Student: What is the target, and where does the binder sit?

Tutor: It is a low molecular weight protein-tyrosine-phosphatase from Erysipelothrix rhusiopathiae. The site is a patch of loops and short helical stretches with several aromatic side chains.

Student: The target sequence is: MKHILFVCLGNICRSPMAEGIFKNLYGDQYVVGSAATSSWEHGNPVHPGTASILEEMGVSTDGLSSTQIKINDFYEYDYIIGMDKRNVENILKIAPKGTEHKVYLFLDLVDDLKGQEVPDPYYTGDFEETKNLILQGSHAWNQFLTKKE

The starting minibinder, our first parent, is: GKALSKKEKRHLMWFKDMIAKNLRKFGVDEKLVKQAVKALSELIAAKPKDVDKKLDKARKVFEKIRAKSDDPDLHESLDVDYKAHSNNARNPQ

The predicted pose of the binder on its target:
Amino acid sequence: MKHILFVCLGNICRSPMAEGIFKNLYGDQYVVGSAATSSWEHGNPVHPGTASILEEMGVSTDGLSSTQIKINDFYEYDYIIGMDKRNVENILKIAPKGTEHKVYLFLDLVDDLKGQEVPDPYYTGDFEETKNLILQGSHAWNQFLTKKE
Amino acid sequence: GKALSKKEKRHLMWFKDMIAKNLRKFGVDEKLVKQAVKALSELIAAKPKDVDKKLDKARKVFEKIRAKSDDPDLHESLDVDYKAHSNNARNPQ
Repeated sequence: MKHILFVCLGNICRSPMAEGIFKNLYGDQYVVGSAATSSWEHGNPVHPGTASILEEMGVSTDGLSSTQIKINDFYEYDYIIGMDKRNVENILKIAPKGTEHKVYLFLDLVDDLKGQEVPDPYYTGDFEETKNLILQGSHAWNQFLTKKE
Repeated sequence: GKALSKKEKRHLMWFKDMIAKNLRKFGVDEKLVKQAVKALSELIAAKPKDVDKKLDKARKVFEKIRAKSDDPDLHESLDVDYKAHSNNARNPQ
């Protein structure tokens, strides 16, 4: 069973949305978590915009709170997926030797969106756009992961 | 000069609570934390004619908080929040 960690800056908007969506669609097949590259949101709840998206899908936000990515995550997870390029850069800064190959950019597996980033709705205010990209990326990731196993 | 929407006020109320918690995590002086919360409260309650003035007041409090710390994580968190809540085209506040 593959372990998947979604990572964004604060772990209040994008990565908890990805965690919730991925668990809802494929949760029995994977161990799924999310984390932040930054230090200041830890312990805080999911942003209301992301909570609204997940609730509309019937996904509980209970138990979701921001946590900062830690060194042990590189040994506990098979895939560590940044929502944007800065996330990937910051993950790689702390990656132990031999774990760098686990780090990916979320949309790289979507053929028409390689190299593109999931927009941060904290700035854009557009949680639906972010949801739609996360759905596309989640489908691509599931296809990739099922072919590898 | 424009009134804050109901949605904007709801978001600012949530932000006010989160920013106080986050500033305390950085060890910001409690007097300054209370000034920031008060400035945001006054902005949330502002009449349309006073919104720009109350935004400027809040910015000045956060600039004071920024100036008293060399912590790059605090600086980044304030930059993120200014950008997210800015009413100006040039720069998040």

Tutor: Its first and fourth helices face the site, and every mutation is on the binder. All structures and outcomes here are a model's predictions, not laboratory measurements.

Student: H11 grazes target H47, and K83 rests on target Y123. With H11->Q and K83->V, is predicted binding stronger or weaker?

Tutor: Neither; about equal, so the parent stays. The pose shifts: Q11 hydrogen-bonds to the backbone of target Y122 and Y123, while V83 only brushes Y122. Gains and losses may cancel.

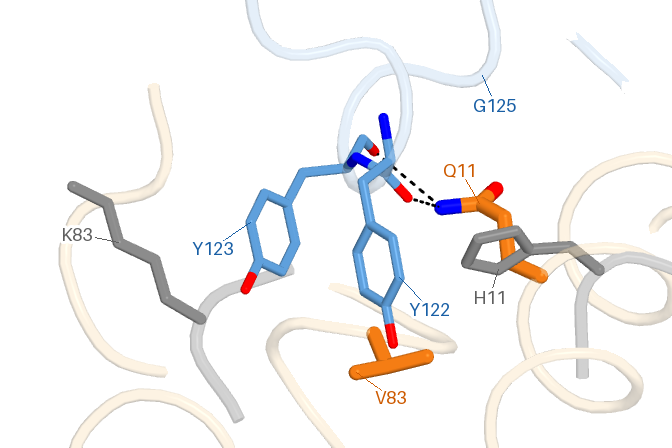
H11->Q and K83->V near target Y122, Y123 and G125, with old side chains gray, new ones orange and target residues blue. Throughout, dashed lines are the polar contacts of just the one model drawn; the text counts only contacts that most of the models share.

Student: F15 skims target Y122, and S77 lies against target W40. How does F15->V with S77->V compare in predicted affinity?

Tutor: It falls far short of the parent, with no reliable pose. Valine's branching near the backbone suits helices poorly, which may matter, but neither mutation can be singled out.

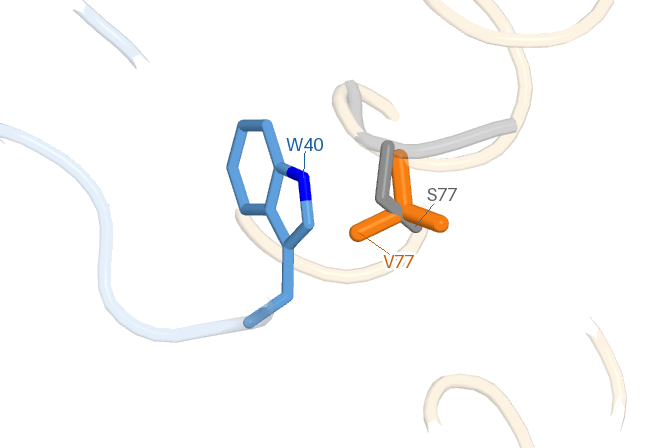
S77->V beside target W40.

Student: Does F15->Q with K53->R outperform the parent in predicted binding? F15 has that light touch on target Y122; K53, in the third helix, has no lasting contact.

Tutor: Yes, by a wide margin, and it becomes the parent. Neither new residue holds the target steadily, but binder R10 gains target F127 and the G125 backbone, and binder K25 settles against target W40. The benefit looks indirect, and I cannot divide the credit.

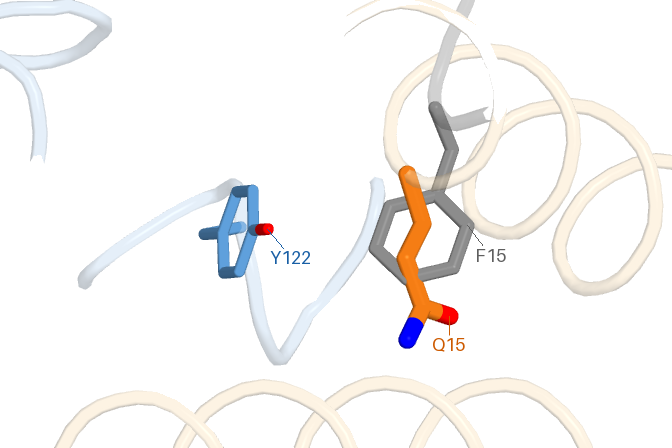
F15->Q near target Y122.

Student: M18 lies against target N44 and P45. Would M18->K make a stronger or weaker predicted binder?

Tutor: Much weaker, with no dependable pose. A charge is probably costly where a nonpolar chain covered that loop.

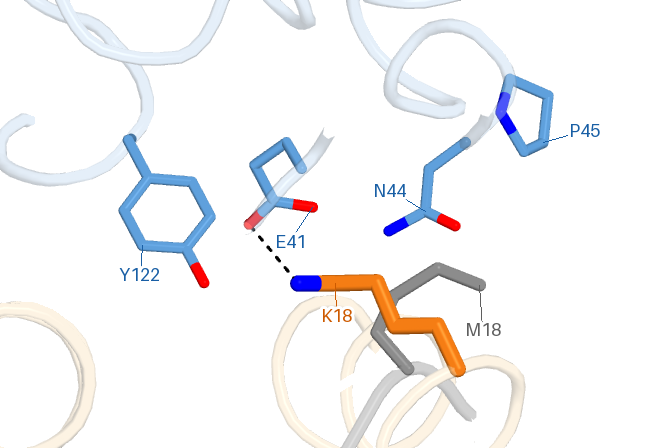
M18->K with target E41, N44, P45 and Y122.

Student: E76 leans on target W40. Stronger or weaker for E76->F, as modelled?

Tutor: Much weaker, and no pose is convincing. A rigid ring may not fit where flexible glutamate does, and the charge is lost too.

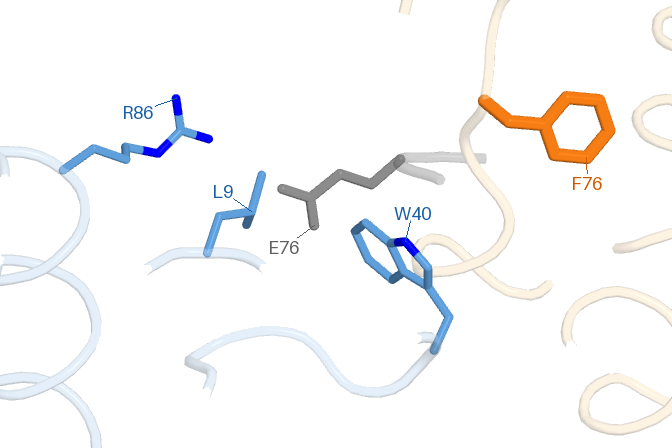
E76->F laid onto the parent's pose, with target L9, W40 and R86.

Student: F26 also meets target W40. How does F26->W compare in expected affinity?

Tutor: It falls well below the parent. W26 still meets target W40, but binder K25 loses its hold on target W40 and H42. The larger ring may displace that neighbor.

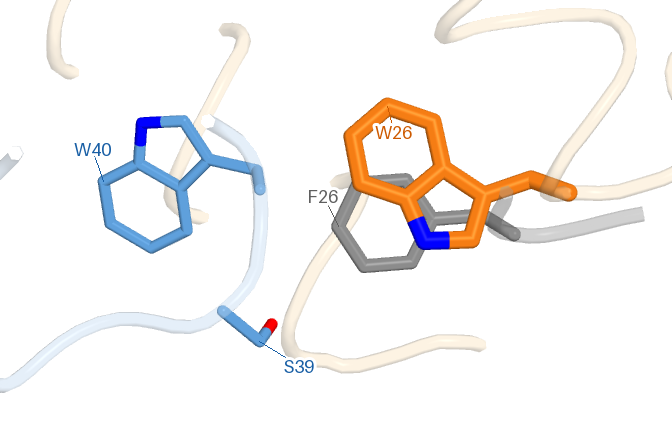
F26->W beside target S39 and W40.

Student: K7 hydrogen-bonds to the backbone of target T124 and touches G125. Is K7->R, with F26->Y at the W40 contact, predicted to outperform the parent?

Tutor: No, it underperforms badly. R7 adds a hydrogen bond to target G125, and Y26 one to S39. Yet binder K21 loses its bond to target N44, and K25 its packing on W40 and H42. The new bonds apparently cannot compensate, whichever mutation is responsible.

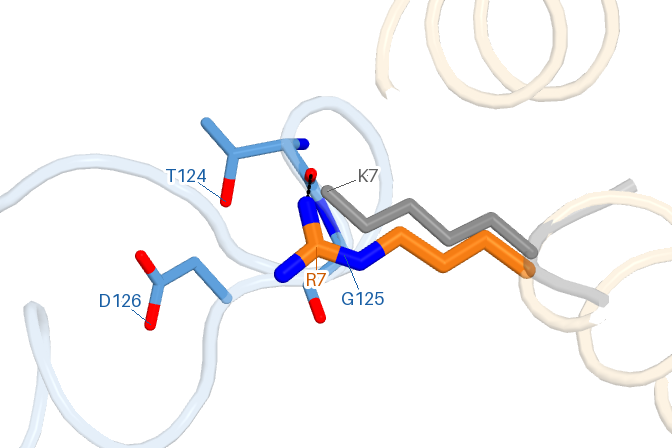
K7->R with target T124, G125 and D126.

Student: S77 touches target W40, and N87 just reaches target Y123. Would S77->L with N87->I give a stronger or weaker binder in the model?

Tutor: Much weaker. L77 and I87 pack against those same rings, but the first helix loses contacts with target G125, V46 and W40. This pair alone cannot show which mutation costs.

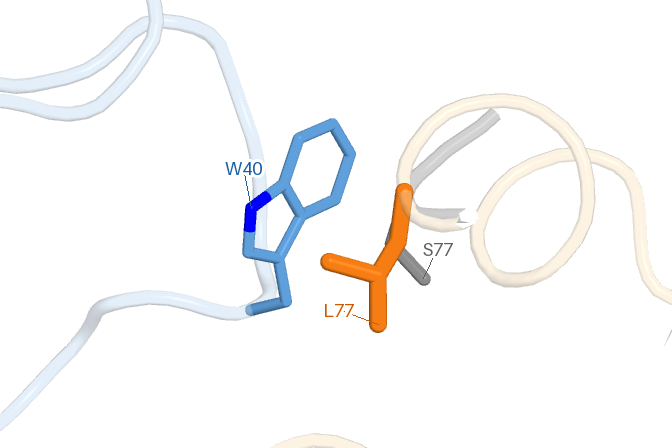
S77->L beside target W40.

Student: N22 hydrogen-bonds to target N44. Is predicted binding stronger or weaker with N22->M?

Tutor: Far weaker. M22 lies on target W40 instead, and binder K25 loses W40 and H42. Methionine cannot replace the amide's hydrogen bond, which probably helps align this helix with the loop.

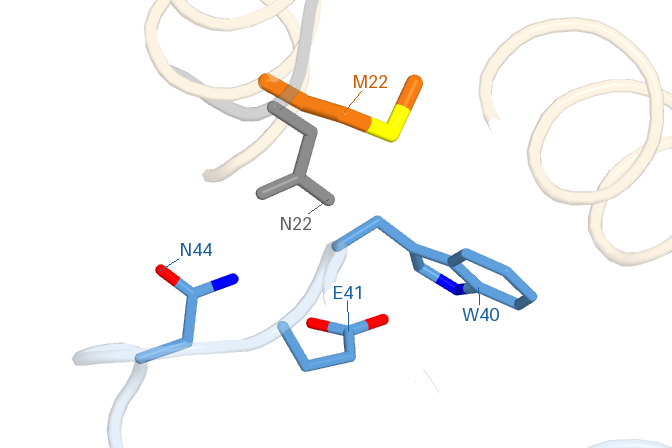
N22->M with target W40, E41 and N44.

Student: Take K7, by target T124 and G125, and F26, on target W40. How does K7->Y with F26->D compare in computed affinity?

Tutor: It falls far short. The pose shifts, Y7 reaches target P121, G125 and F127, and D26 scarcely meets W40. Binder R10 also loses its grip. Removing the ring at 26 is a plausible cause, though not an isolated one.

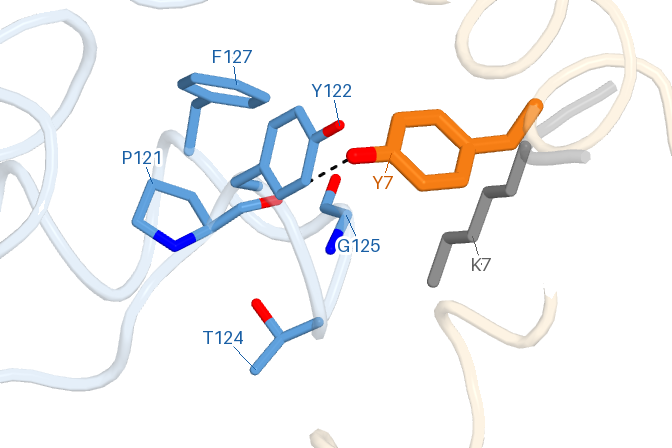
K7->Y with target P121, Y122, T124, G125 and F127.

Student: M18 covers target N44 and P45, and D81 hydrogen-bonds to target Y122. Is M18->F with D81->L expected to outperform the parent?

Tutor: No, it does far worse, without a trustworthy pose. Phenylalanine may be too bulky, and leucine cannot make that hydrogen bond; either could be responsible.

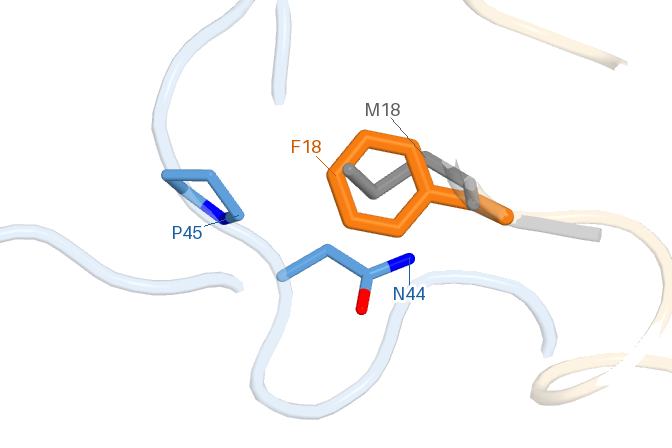
M18->F beside target N44 and P45.

Student: If E76, against target W40, took E76->D, would the predicted binder be stronger or weaker?

Tutor: Much weaker. D76 still touches target W40, though binder K25 no longer packs there. Since the charge is retained, glutamate's length seems to matter, but the contacts explain little of so large a drop.

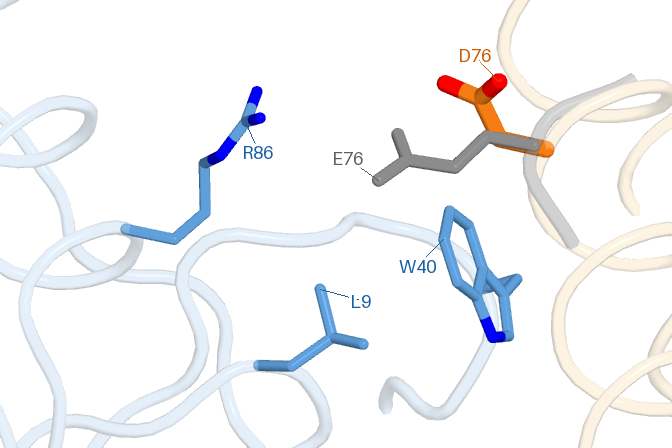
E76->D with target L9, W40 and R86.

Student: Stronger or weaker in the prediction for S77->L alone, at the contact with target W40?

Tutor: Stronger, and it becomes the parent. L77 keeps that contact, probably covering the indole better than serine does. Binder H11 now packs against target H47, P48 and F127, while K7 and R10 lose contacts around G125. This implicates N87->I in the earlier pair's drop, at least alongside L77.

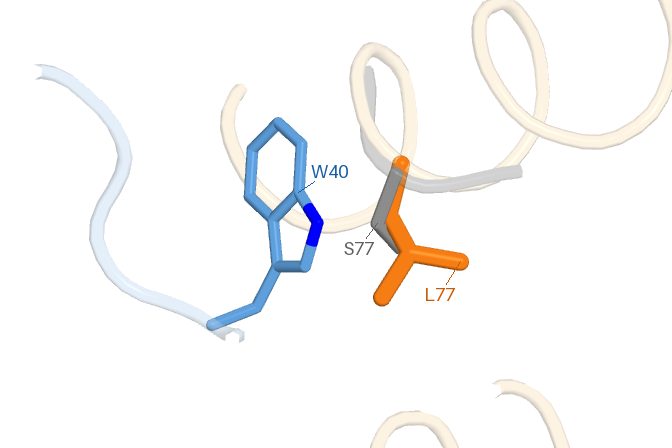
S77->L against target W40.

Student: K83 rests on target Y123, and N88 hydrogen-bonds to the backbone of Y122 and Y123. How does K83->R with N88->R compare in predicted affinity?

Tutor: It matches the parent closely and is not kept. R83 stays on target Y123, while R88 moves to T124 and G125, bonding to the T124 backbone. That looks like an even trade.

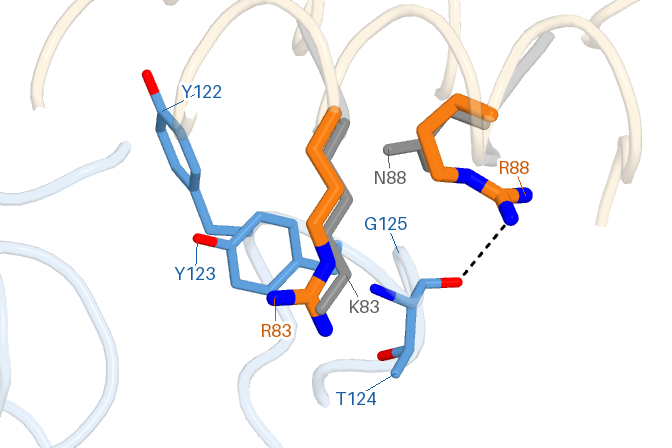
K83->R and N88->R with target Y122, Y123, T124 and G125.

Student: H11 sits against target H47, P48 and F127. Does H11->D outperform the parent in modelled binding?

Tutor: No, it underperforms heavily. D11 only grazes the target, and binder Q15 loses the hydrogen bond it makes to target H47 in this parent. A short, charged side chain probably suits these rings poorly; neutral glutamine was tolerated in an earlier pair.

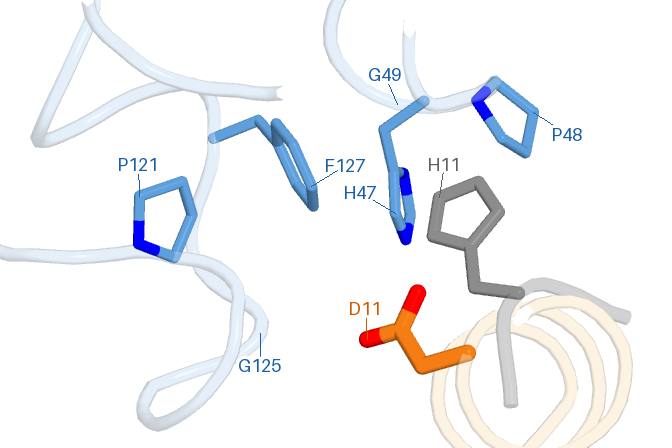
H11->D with target H47, P48, G49, P121, G125 and F127.

Student: Would K83->A, at the contact with target Y123, give a stronger or weaker predicted binder?

Tutor: Much weaker. A83 makes no lasting contact, and binder H11 and Q15 lose some of theirs. A long chain on the tyrosine probably steadies this parent, although valine was tolerated with H11->Q in a shifted pose of the starting design.

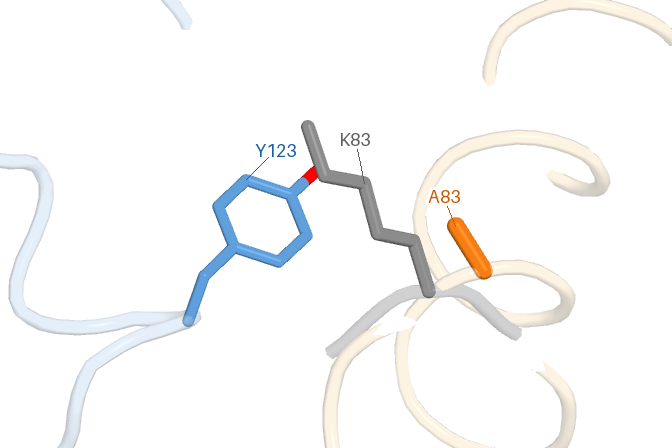
K83->A near target Y123.

Student: N88 bonds to the backbone of target Y122 and Y123. With N88->R alone, is expected binding stronger or weaker?

Tutor: Neither; about equal, so the parent stays. R88 again moves to target T124 and G125, and binder Q93 loses its packing on G125. One backbone bond seems to substitute for another.

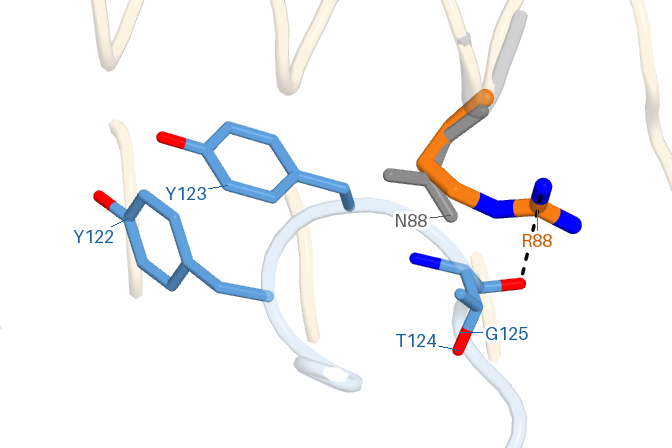
N88->R with target Y122, Y123, T124 and G125.

Student: Which design comes out best overall?

Tutor: The one carrying F15->Q, K53->R and S77->L, with a confidently modelled interface and far better predicted binding than the start: GKALSKKEKRHLMWQKDMIAKNLRKFGVDEKLVKQAVKALSELIAAKPKDVDRKLDKARKVFEKIRAKSDDPDLHELLDVDYKAHSNNARNPQ

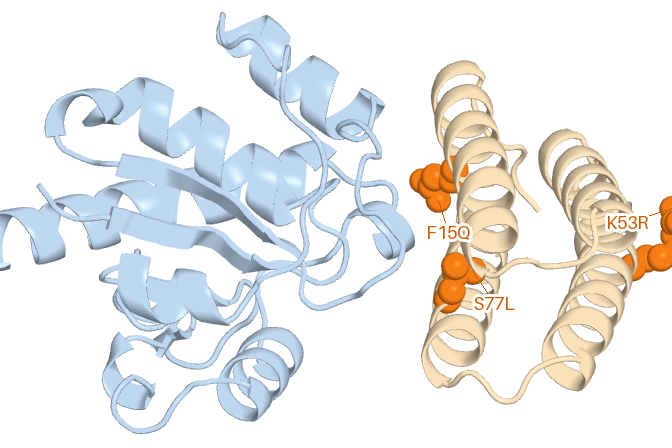
The final complex, with the target pale blue, the binder pale orange and side chains that differ from the start as orange spheres.

Student: What does this target want from a binder?

Tutor: The predictions favor surrounding target W40 with well-fitted side chains: phenylalanine at binder 26, glutamate at 76 and leucine at 77. Along the target loop from W40 to P45, they favor uncharged, flexible M18 and hydrogen bonds from K21, N22 and K25. Binder H11, W14 and Q15 cover target H47 and its surroundings, though W14 is never varied. On target Y122 and Y123, the best design uses nonpolar V80 and A84, a hydrogen bond from D81 and a long chain at 83, while 88 accepts asparagine or arginine.

The predictions disfavor aspartate at 11, lysine at 18, methionine at 22, tryptophan at 26, phenylalanine or aspartate at 76, alanine at 83 and probably isoleucine at 87. A new contact is no gain in itself, since several variants add one and still fare far worse.